# Point mutations in a minibinder against an EFG/EF2 domain protein

The target was a translation elongation factor EFG/EF2 domain-containing protein from Actinomycetes.

Target sequence: MTSALVRFPPYPIRGVRVLHQRQNCAPQFADITVDFEPAAEGFAFQVPKGLTVEYEPAEDLPRFFAAIAAGIREQLSLPEHGVVTAARVVLRQIRAHTLGSHDLAFKIAGCLAARKALEHTRGPRA

Starting binder sequence: NPQEELNEREIEEIRRVLREMREKLGVPAYLVQFLDRFGRKEYVLAVQEPDGDWVVTAFPPAEAASVLAILKAIREEARRRQ

Folding the sequences together gives this model.
Amino acid sequence: MTSALVRFPPYPIRGVRVLHQRQNCAPQFADITVDFEPAAEGFAFQVPKGLTVEYEPAEDLPRFFAAIAAGIREQLSLPEHGVVTAARVVLRQIRAHTLGSHDLAFKIAGCLAARKALEHTRGPRA
Amino acid sequence: NPQEELNEREIEEIRRVLREMREKLGVPAYLVQFLDRFGRKEYVLAVQEPDGDWVVTAFPPAEAASVLAILKAIREEARRRQ
Repeated sequence: MTSALVRFPPYPIRGVRVLHQRQNCAPQFADITVDFEPAAEGFAFQVPKGLTVEYEPAEDLPRFFAAIAAGIREQLSLPEHGVVTAARVVLRQIRAHTLGSHDLAFKIAGCLAARKALEHTRGPRA
Repeated sequence: NPQEELNEREIEEIRRVLREMREKLGVPAYLVQFLDRFGRKEYVLAVQEPDGDWVVTAFPPAEAASVLAILKAIREEARRRQ
């Protein structure tokens, strides 16, 4: 079937870390580590209980989780990658700062994490 | 356009269900809106399960009705735990 696309991830890709940090006039900080696990279909994002995050207010954390998931899903859905998303993504680590940690910073971090994982499946060549 | 208005009404109902879950049932549950690279709306639902895990689901506006139905089922289960 010449139109069939490769499922992503084709195998578990674990320990993908992104430290997204900018120190300009619009500071951004997001530090995440995620695992990409193969799934039967679709996209799921999970945050296991007991994940320790030193950040106040705790009410912001679900928005950060949502932002990471949005960035990952958006990156994986880009047609230039040529994949069909069949992934369960698990958050293993997250760090945030009061200054610079916001939805956009975590969305960018998610986008970059997905890009890193895609590059892993394609090997080190350009 | 009429489909976008219908989707928006369903999204508002989702927000009402989530508010009840948080305020009356003690279930942390949130809906966040993002724009994709083309400026189109994208929603992300985050709900904490009873064991403390978070489950996060992204969906486009066109899937709002399906998500609402699932949320109503989750709300009923949470009501039974009261």

All structures and binding effects described here were computed, and none was measured.

## D36L

The first candidate placed leucine at D36, in the binder's first strand, where the aspartate only grazed target E74. What D36L produced was much weaker predicted binding. The candidate could not be placed reliably on the target, so its contacts offered no explanation, although a hydrophobic side chain may suit this charged neighborhood poorly. The starting design remained the parent, the best design so far and the basis for the next mutation.

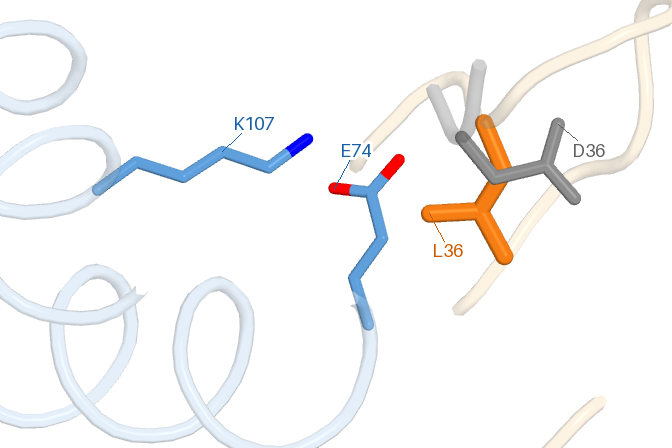
D36L beside target E74 and K107, with the old side chain in gray, the new one in orange and target residues in blue. Here and below, any dashes link polar atoms that lie close in one sampled model; some don't hold up in repeat predictions, and the text doesn't count them.

## W54Y

W54, in the binder's third strand, shared a backbone hydrogen bond with target V47 and lay against target V47, P62 and F65. W54Y left the design a weaker binder in the prediction and was dropped. Tyrosine kept the bond and the same neighbors, but its smaller ring probably filled this hydrophobic patch less completely.

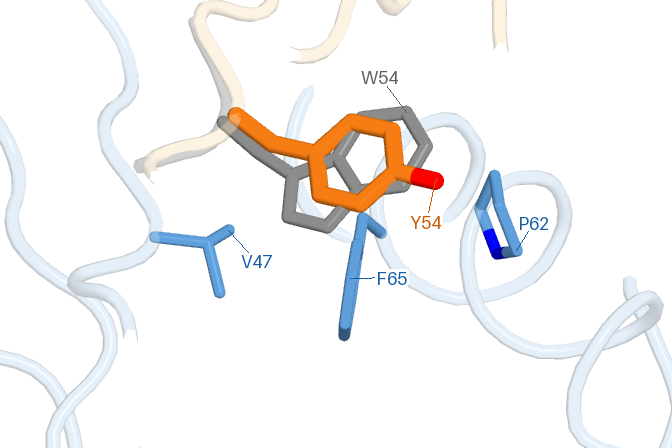
W54Y with target V47, P62 and F65.

## F34Y

F34, in the binder's first strand, rested on the target's helical alanines A66, A67 and A70. As a variant of the parent, F34Y was predicted to be a far weaker binder and was set aside. No dependable bound arrangement emerged. The added hydroxyl may have been costly to bury against methyl groups, which cannot hydrogen-bond to it.

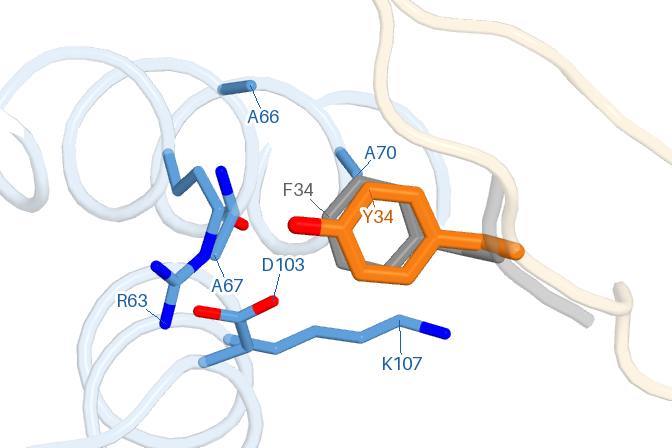
F34Y with target R63, A66, A67, A70, D103 and K107.

## L35P

Proline next replaced L35, a first-strand binder residue whose backbone hydrogen-bonded to target K107. The computed verdict on L35P was detrimental, and leucine stayed. The hydrogen bond survived, while a salt bridge between binder R37 and target E80 disappeared. Proline restricts the backbone and lacks an amide hydrogen, so it may have distorted the strand.

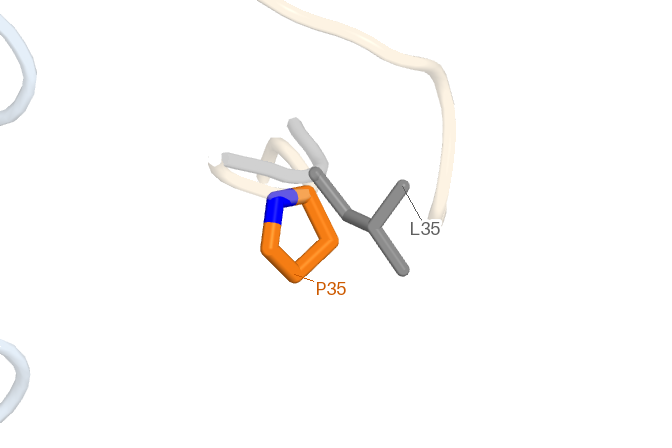
L35P, with no target residue close enough to be drawn.

## V55N

V55, in the binder's third strand, made only glancing contact with target F45. Against the parent, V55N won on predicted binding and became the new parent. Asparagine lightly brushed target F45 and Q46, too small a change to explain the gain clearly. A compact polar side chain may simply be better suited beside the glutamine.

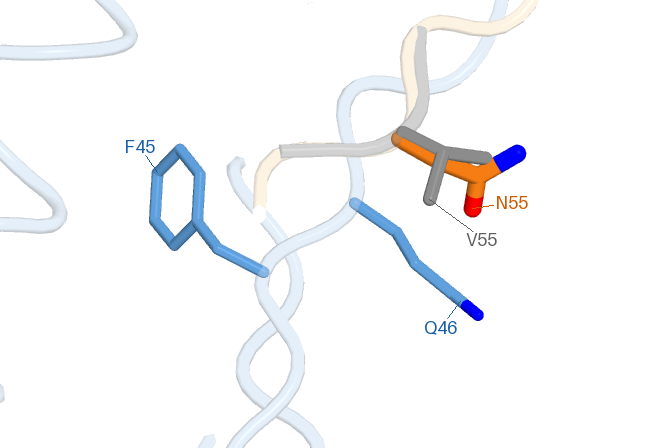
V55N with target F45 and Q46.

## R37H

Binder loop residue R37 leaned on target L78 and made a backbone hydrogen bond to target E74. The outcome of R37H was a binder predicted to hold more loosely than the parent, so arginine was retained. Histidine preserved both interactions and added side-chain contact with E74. Being shorter and mostly uncharged, it probably complemented that acidic residue less well.

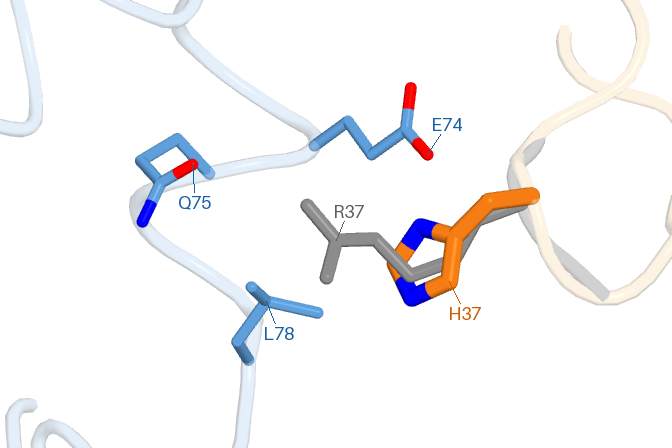
R37H with target E74, Q75 and L78.

## D53S

D53, in the binder's third strand, touched target P48 and hydrogen-bonded to the backbone of target K49. What D53S produced was much tighter predicted binding, and it was carried forward with V55N.

Serine kept the P48 contact but not the hydrogen bond. Elsewhere, binder F34, D51 and P60 gained contacts with target K107, K49 and R73, respectively, while binder Y30 left target P62. Such scattered changes suggested that a smaller, neutral residue let the whole binder settle differently.

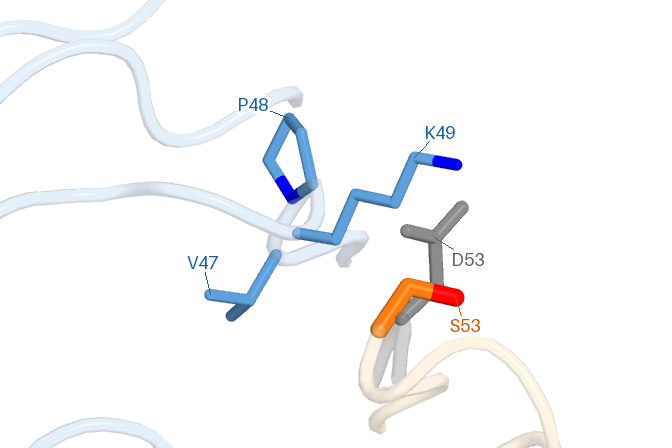
D53S with target V47, P48 and K49.

## S53I

The binder's new S53, which sat against target P48, was then changed to isoleucine. S53I left the design with lower predicted affinity, and serine stayed. Isoleucine only skimmed target V47, P48 and K49. Binder N55 gained a hydrogen bond to target Q46, but the contacts acquired with serine vanished and binder Y30 returned to target P62. The branched side chain apparently undid the altered seating.

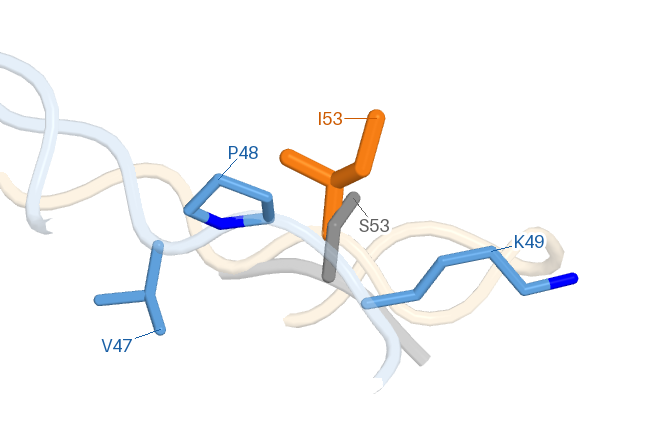
S53I with target V47, P48 and K49.

## F34I

In the parent, binder F34 now reached target K107 as well as A66, A67 and A70. As a variant of that design, F34I was a far weaker binder in the model and was discarded. Of those partners, isoleucine retained only A70. Together with F34Y, this suggested that the site needed the reach and flat face of an aromatic ring, without a polar tip.

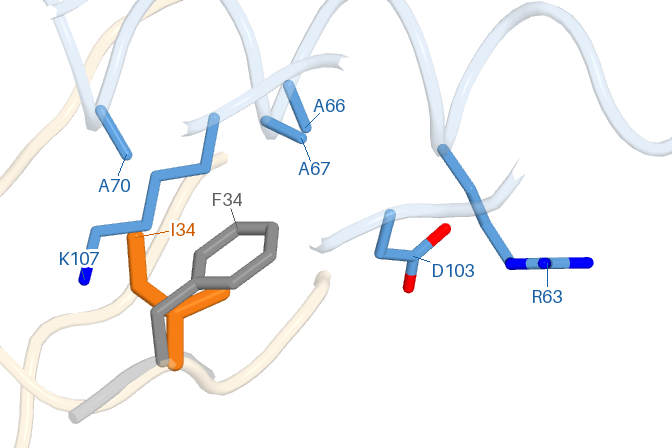
F34I with target R63, A66, A67, A70, D103 and K107.

## S53Y

This candidate put tyrosine in place of binder S53, next to target P48. The computed verdict on S53Y was strongly detrimental, leaving the parent unchanged. The ring contacted target Q46 and P48, but binder D36, D51 and A58 lost their respective contacts with target E74, K49 and F43. As with isoleucine, extra bulk here seemed to disturb the fit elsewhere.

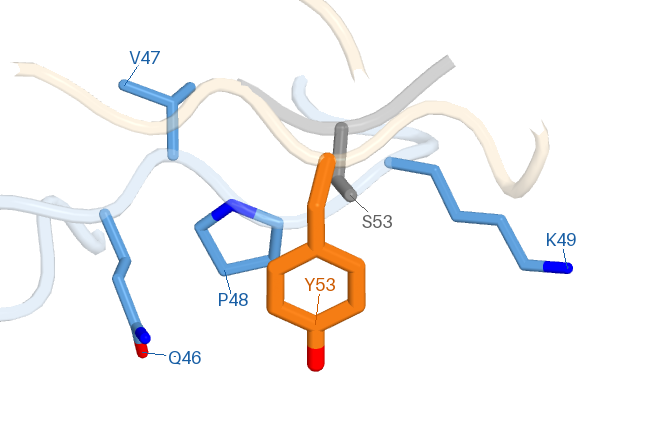
S53Y with target Q46, V47, P48 and K49.

## D36P

Binder D36, which by now lay against target E74, was replaced with proline. Against the parent, D36P lost heavily on predicted binding and was not kept. Proline made no lasting target contact, and the backbone hydrogen bond from neighboring binder L35 to target K107 disappeared. Strand distortion was plausible, though the leucine result suggested that aspartate itself also mattered.

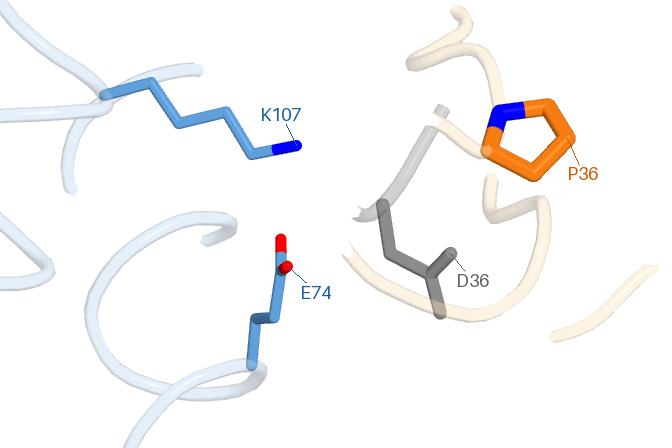
D36P with target E74 and K107.

## F59Q

F59, in the binder's third strand, had only marginal contact with target R73. The outcome of F59Q was a binder expected to be looser than the parent, so phenylalanine stayed. Glutamine was equally peripheral, and binder V56 gained contact with target A69. These contacts did not explain the loss; the ring may have supported the binder's own fold.

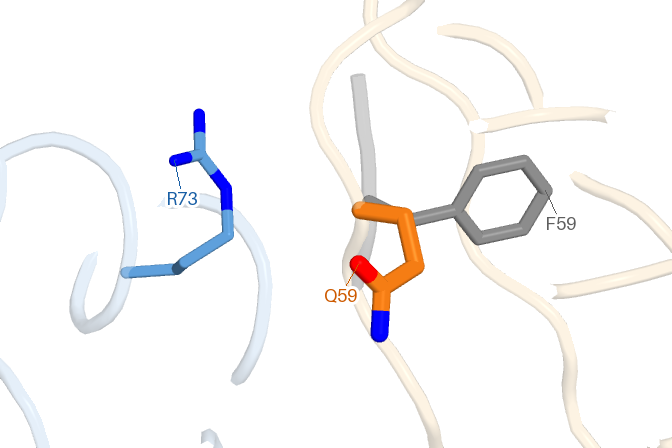
F59Q with target R73.

## D51L

D51, in a binder loop, lay alongside target K49. What D51L produced was a large drop in predicted affinity, and the parent stood. Leucine scarcely reached the lysine, although binder Y30 and V56 picked up contacts with target P62 and A69, respectively. The likely cost was the removal of a negative charge near a positive one.

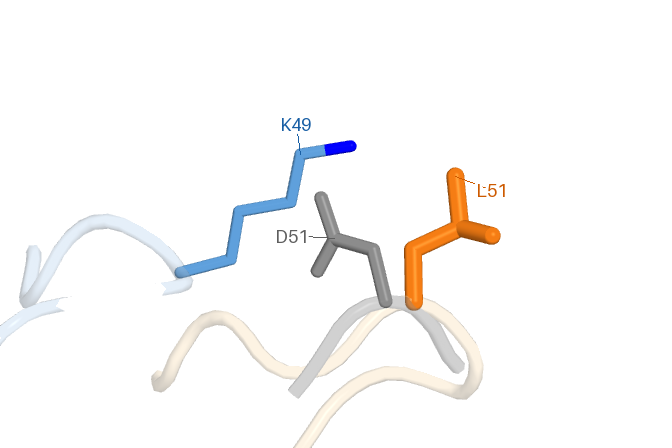
D51L with target K49.

## P2L

P2, in the binder's first helix, had no persistent contact with the target. P2L left the design about as good a binder in the prediction and was not adopted. Leucine likewise stayed off the target, which probably accounted for the tolerance. Backbone hydrogen bonds from binder L35 and A58 to target K107 and R73 dropped out of the model without evident penalty.

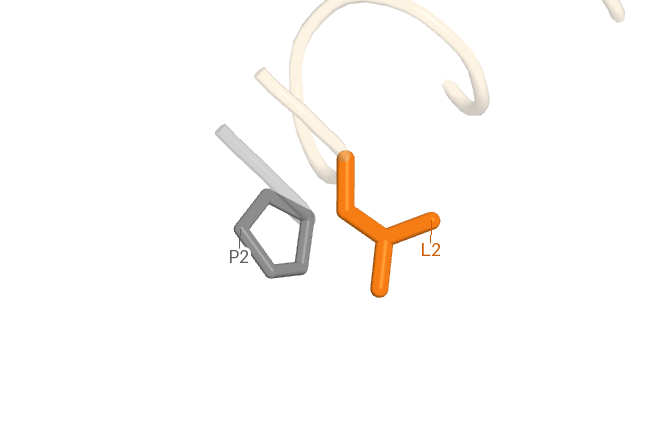
P2L, with no target residue near enough to be shown.

## F38Y

Binder loop residue F38 just brushed target L78. As a variant of the parent, F38Y was predicted to be about equally effective, and phenylalanine was retained. Tyrosine made the same light contact. Its hydroxyl could presumably remain in water at this edge of the interface, unlike one at binder position 34.

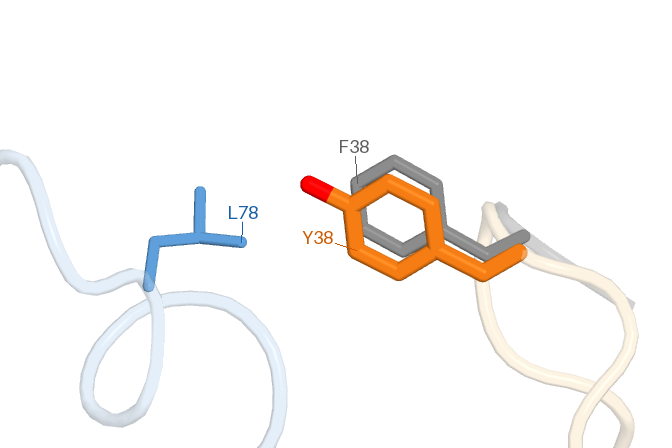
F38Y with target L78.

## V56W

V56, in the binder's third strand, met target F45 through both a backbone hydrogen bond and side-chain contact. The computed verdict on V56W was severely detrimental, and the mutation was rejected. The complex could not be modelled with confidence. Tryptophan was probably too large for the space beside the paired strands and may have forced them apart.

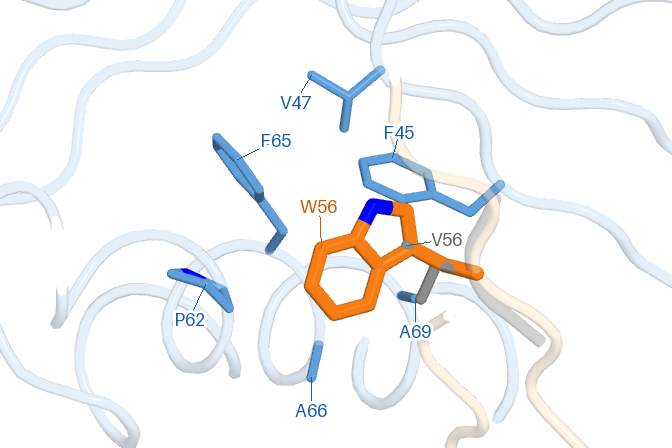
V56W with target F45, V47, P62, F65, A66 and A69.

## N55Y

Binder N55, in light contact with target F45 and Q46, was changed to tyrosine. Against the parent, N55Y lost on predicted binding, so asparagine stayed. Tyrosine grazed target A44 and F45. New interactions appeared elsewhere, including a salt bridge from binder E42 to target K107 and a hydrogen bond from binder T57 to the backbone of target F43. These gains left the result unexplained, though valine and tyrosine both trailing asparagine suggested a preference for a small polar residue.

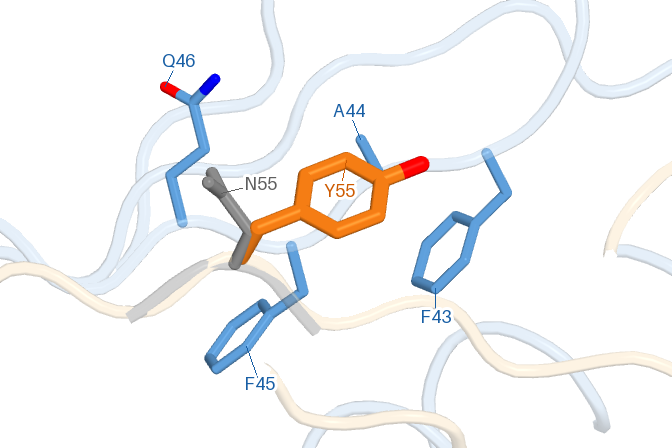
N55Y with target F43, A44, F45 and Q46.

## V32Y

V32, in the binder's first strand, contacted target A66. The outcome of V32Y was a binder predicted to be tighter than the parent, and it became the new parent. Tyrosine spanned target P62, R63 and A66, probably covering helix surface that valine had left exposed.

Binder F34 and F38 also gained contacts with target D103 and L78, respectively, and binder R37 formed a hydrogen bond to target Q75. The backbone hydrogen bond from binder A58 to target R73 was lost.

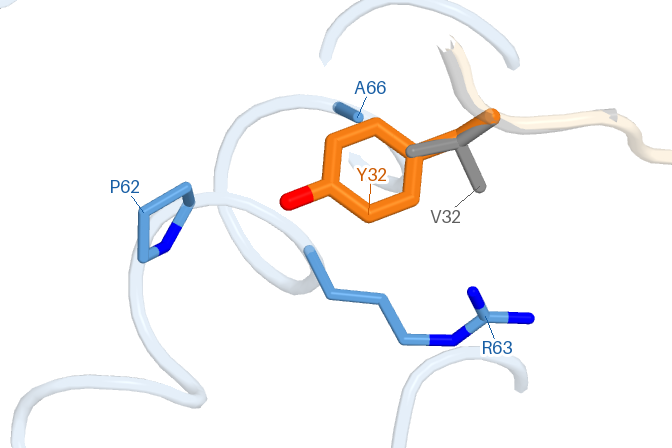
V32Y with target P62, R63 and A66.

## Y32W

Binder Y32, lying across target P62, R63 and A66, was enlarged to tryptophan. What Y32W produced was essentially unaltered predicted binding, and tyrosine was kept. Tryptophan touched the same residues, which suggested that a broad aromatic face mattered more than the particular ring.

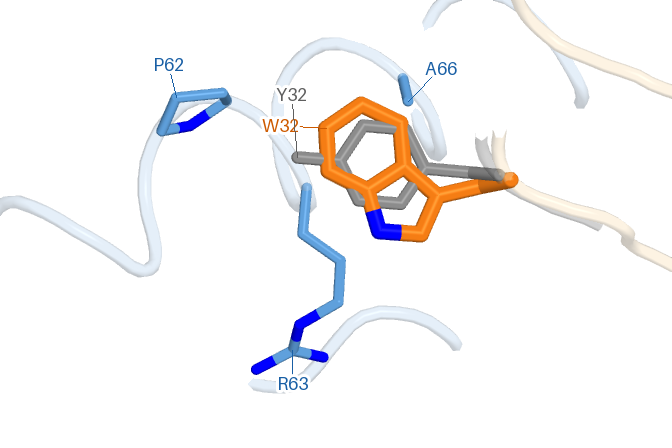
Y32W with target P62, R63 and A66.

## V32Y/D53S/V55N

The best design overall carried V32Y/D53S/V55N. Its interface was modelled with confidence, and its predicted binding was far better than that of the starting design.

Final binder sequence: NPQEELNEREIEEIRRVLREMREKLGVPAYLYQFLDRFGRKEYVLAVQEPDGSWNVTAFPPAEAASVLAILKAIREEARRRQ

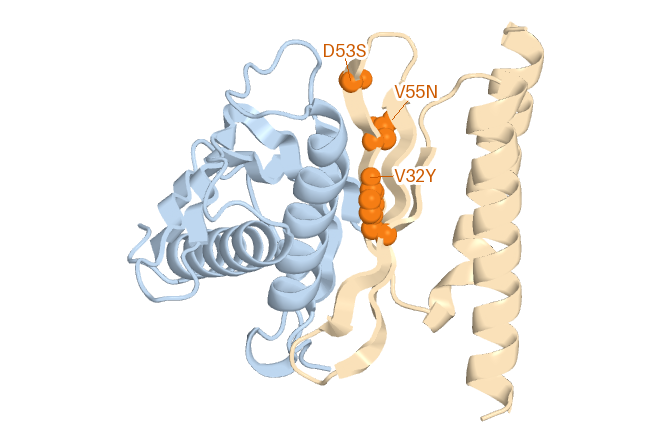
The whole final complex, with the target in pale blue, the binder in pale orange and the side chains of V32Y/D53S/V55N as orange spheres.

## What the target wanted from a binder

The predictions favored a binder that paired one strand with the target's strand and laid another across the neighboring helix. Binder W54 and V56 supplied the pairing, with backbone hydrogen bonds to target V47 and F45. Tryptophan was preferred to tyrosine at 54, whereas compact valine was strongly preferred to tryptophan at 56. Over the helix, the models favored phenylalanine at binder position 34, against the target's alanines, and either tyrosine or tryptophan at 32.

Around this core, the predictions favored polar binder residues: a small serine at 53, asparagine at 55, aspartate at 51 beside target K49, and aspartate at 36 with arginine at 37 near target E74. Binder F59 was worth keeping despite its slight contact, while positions 2 and 38 tolerated the substitutions tried.

The changes to avoid, by these predictions, were added bulk at binder positions 53, 55 and 56, proline at 35 or 36, leucine in place of either aspartate, and a hydroxyl or loss of the ring at 34.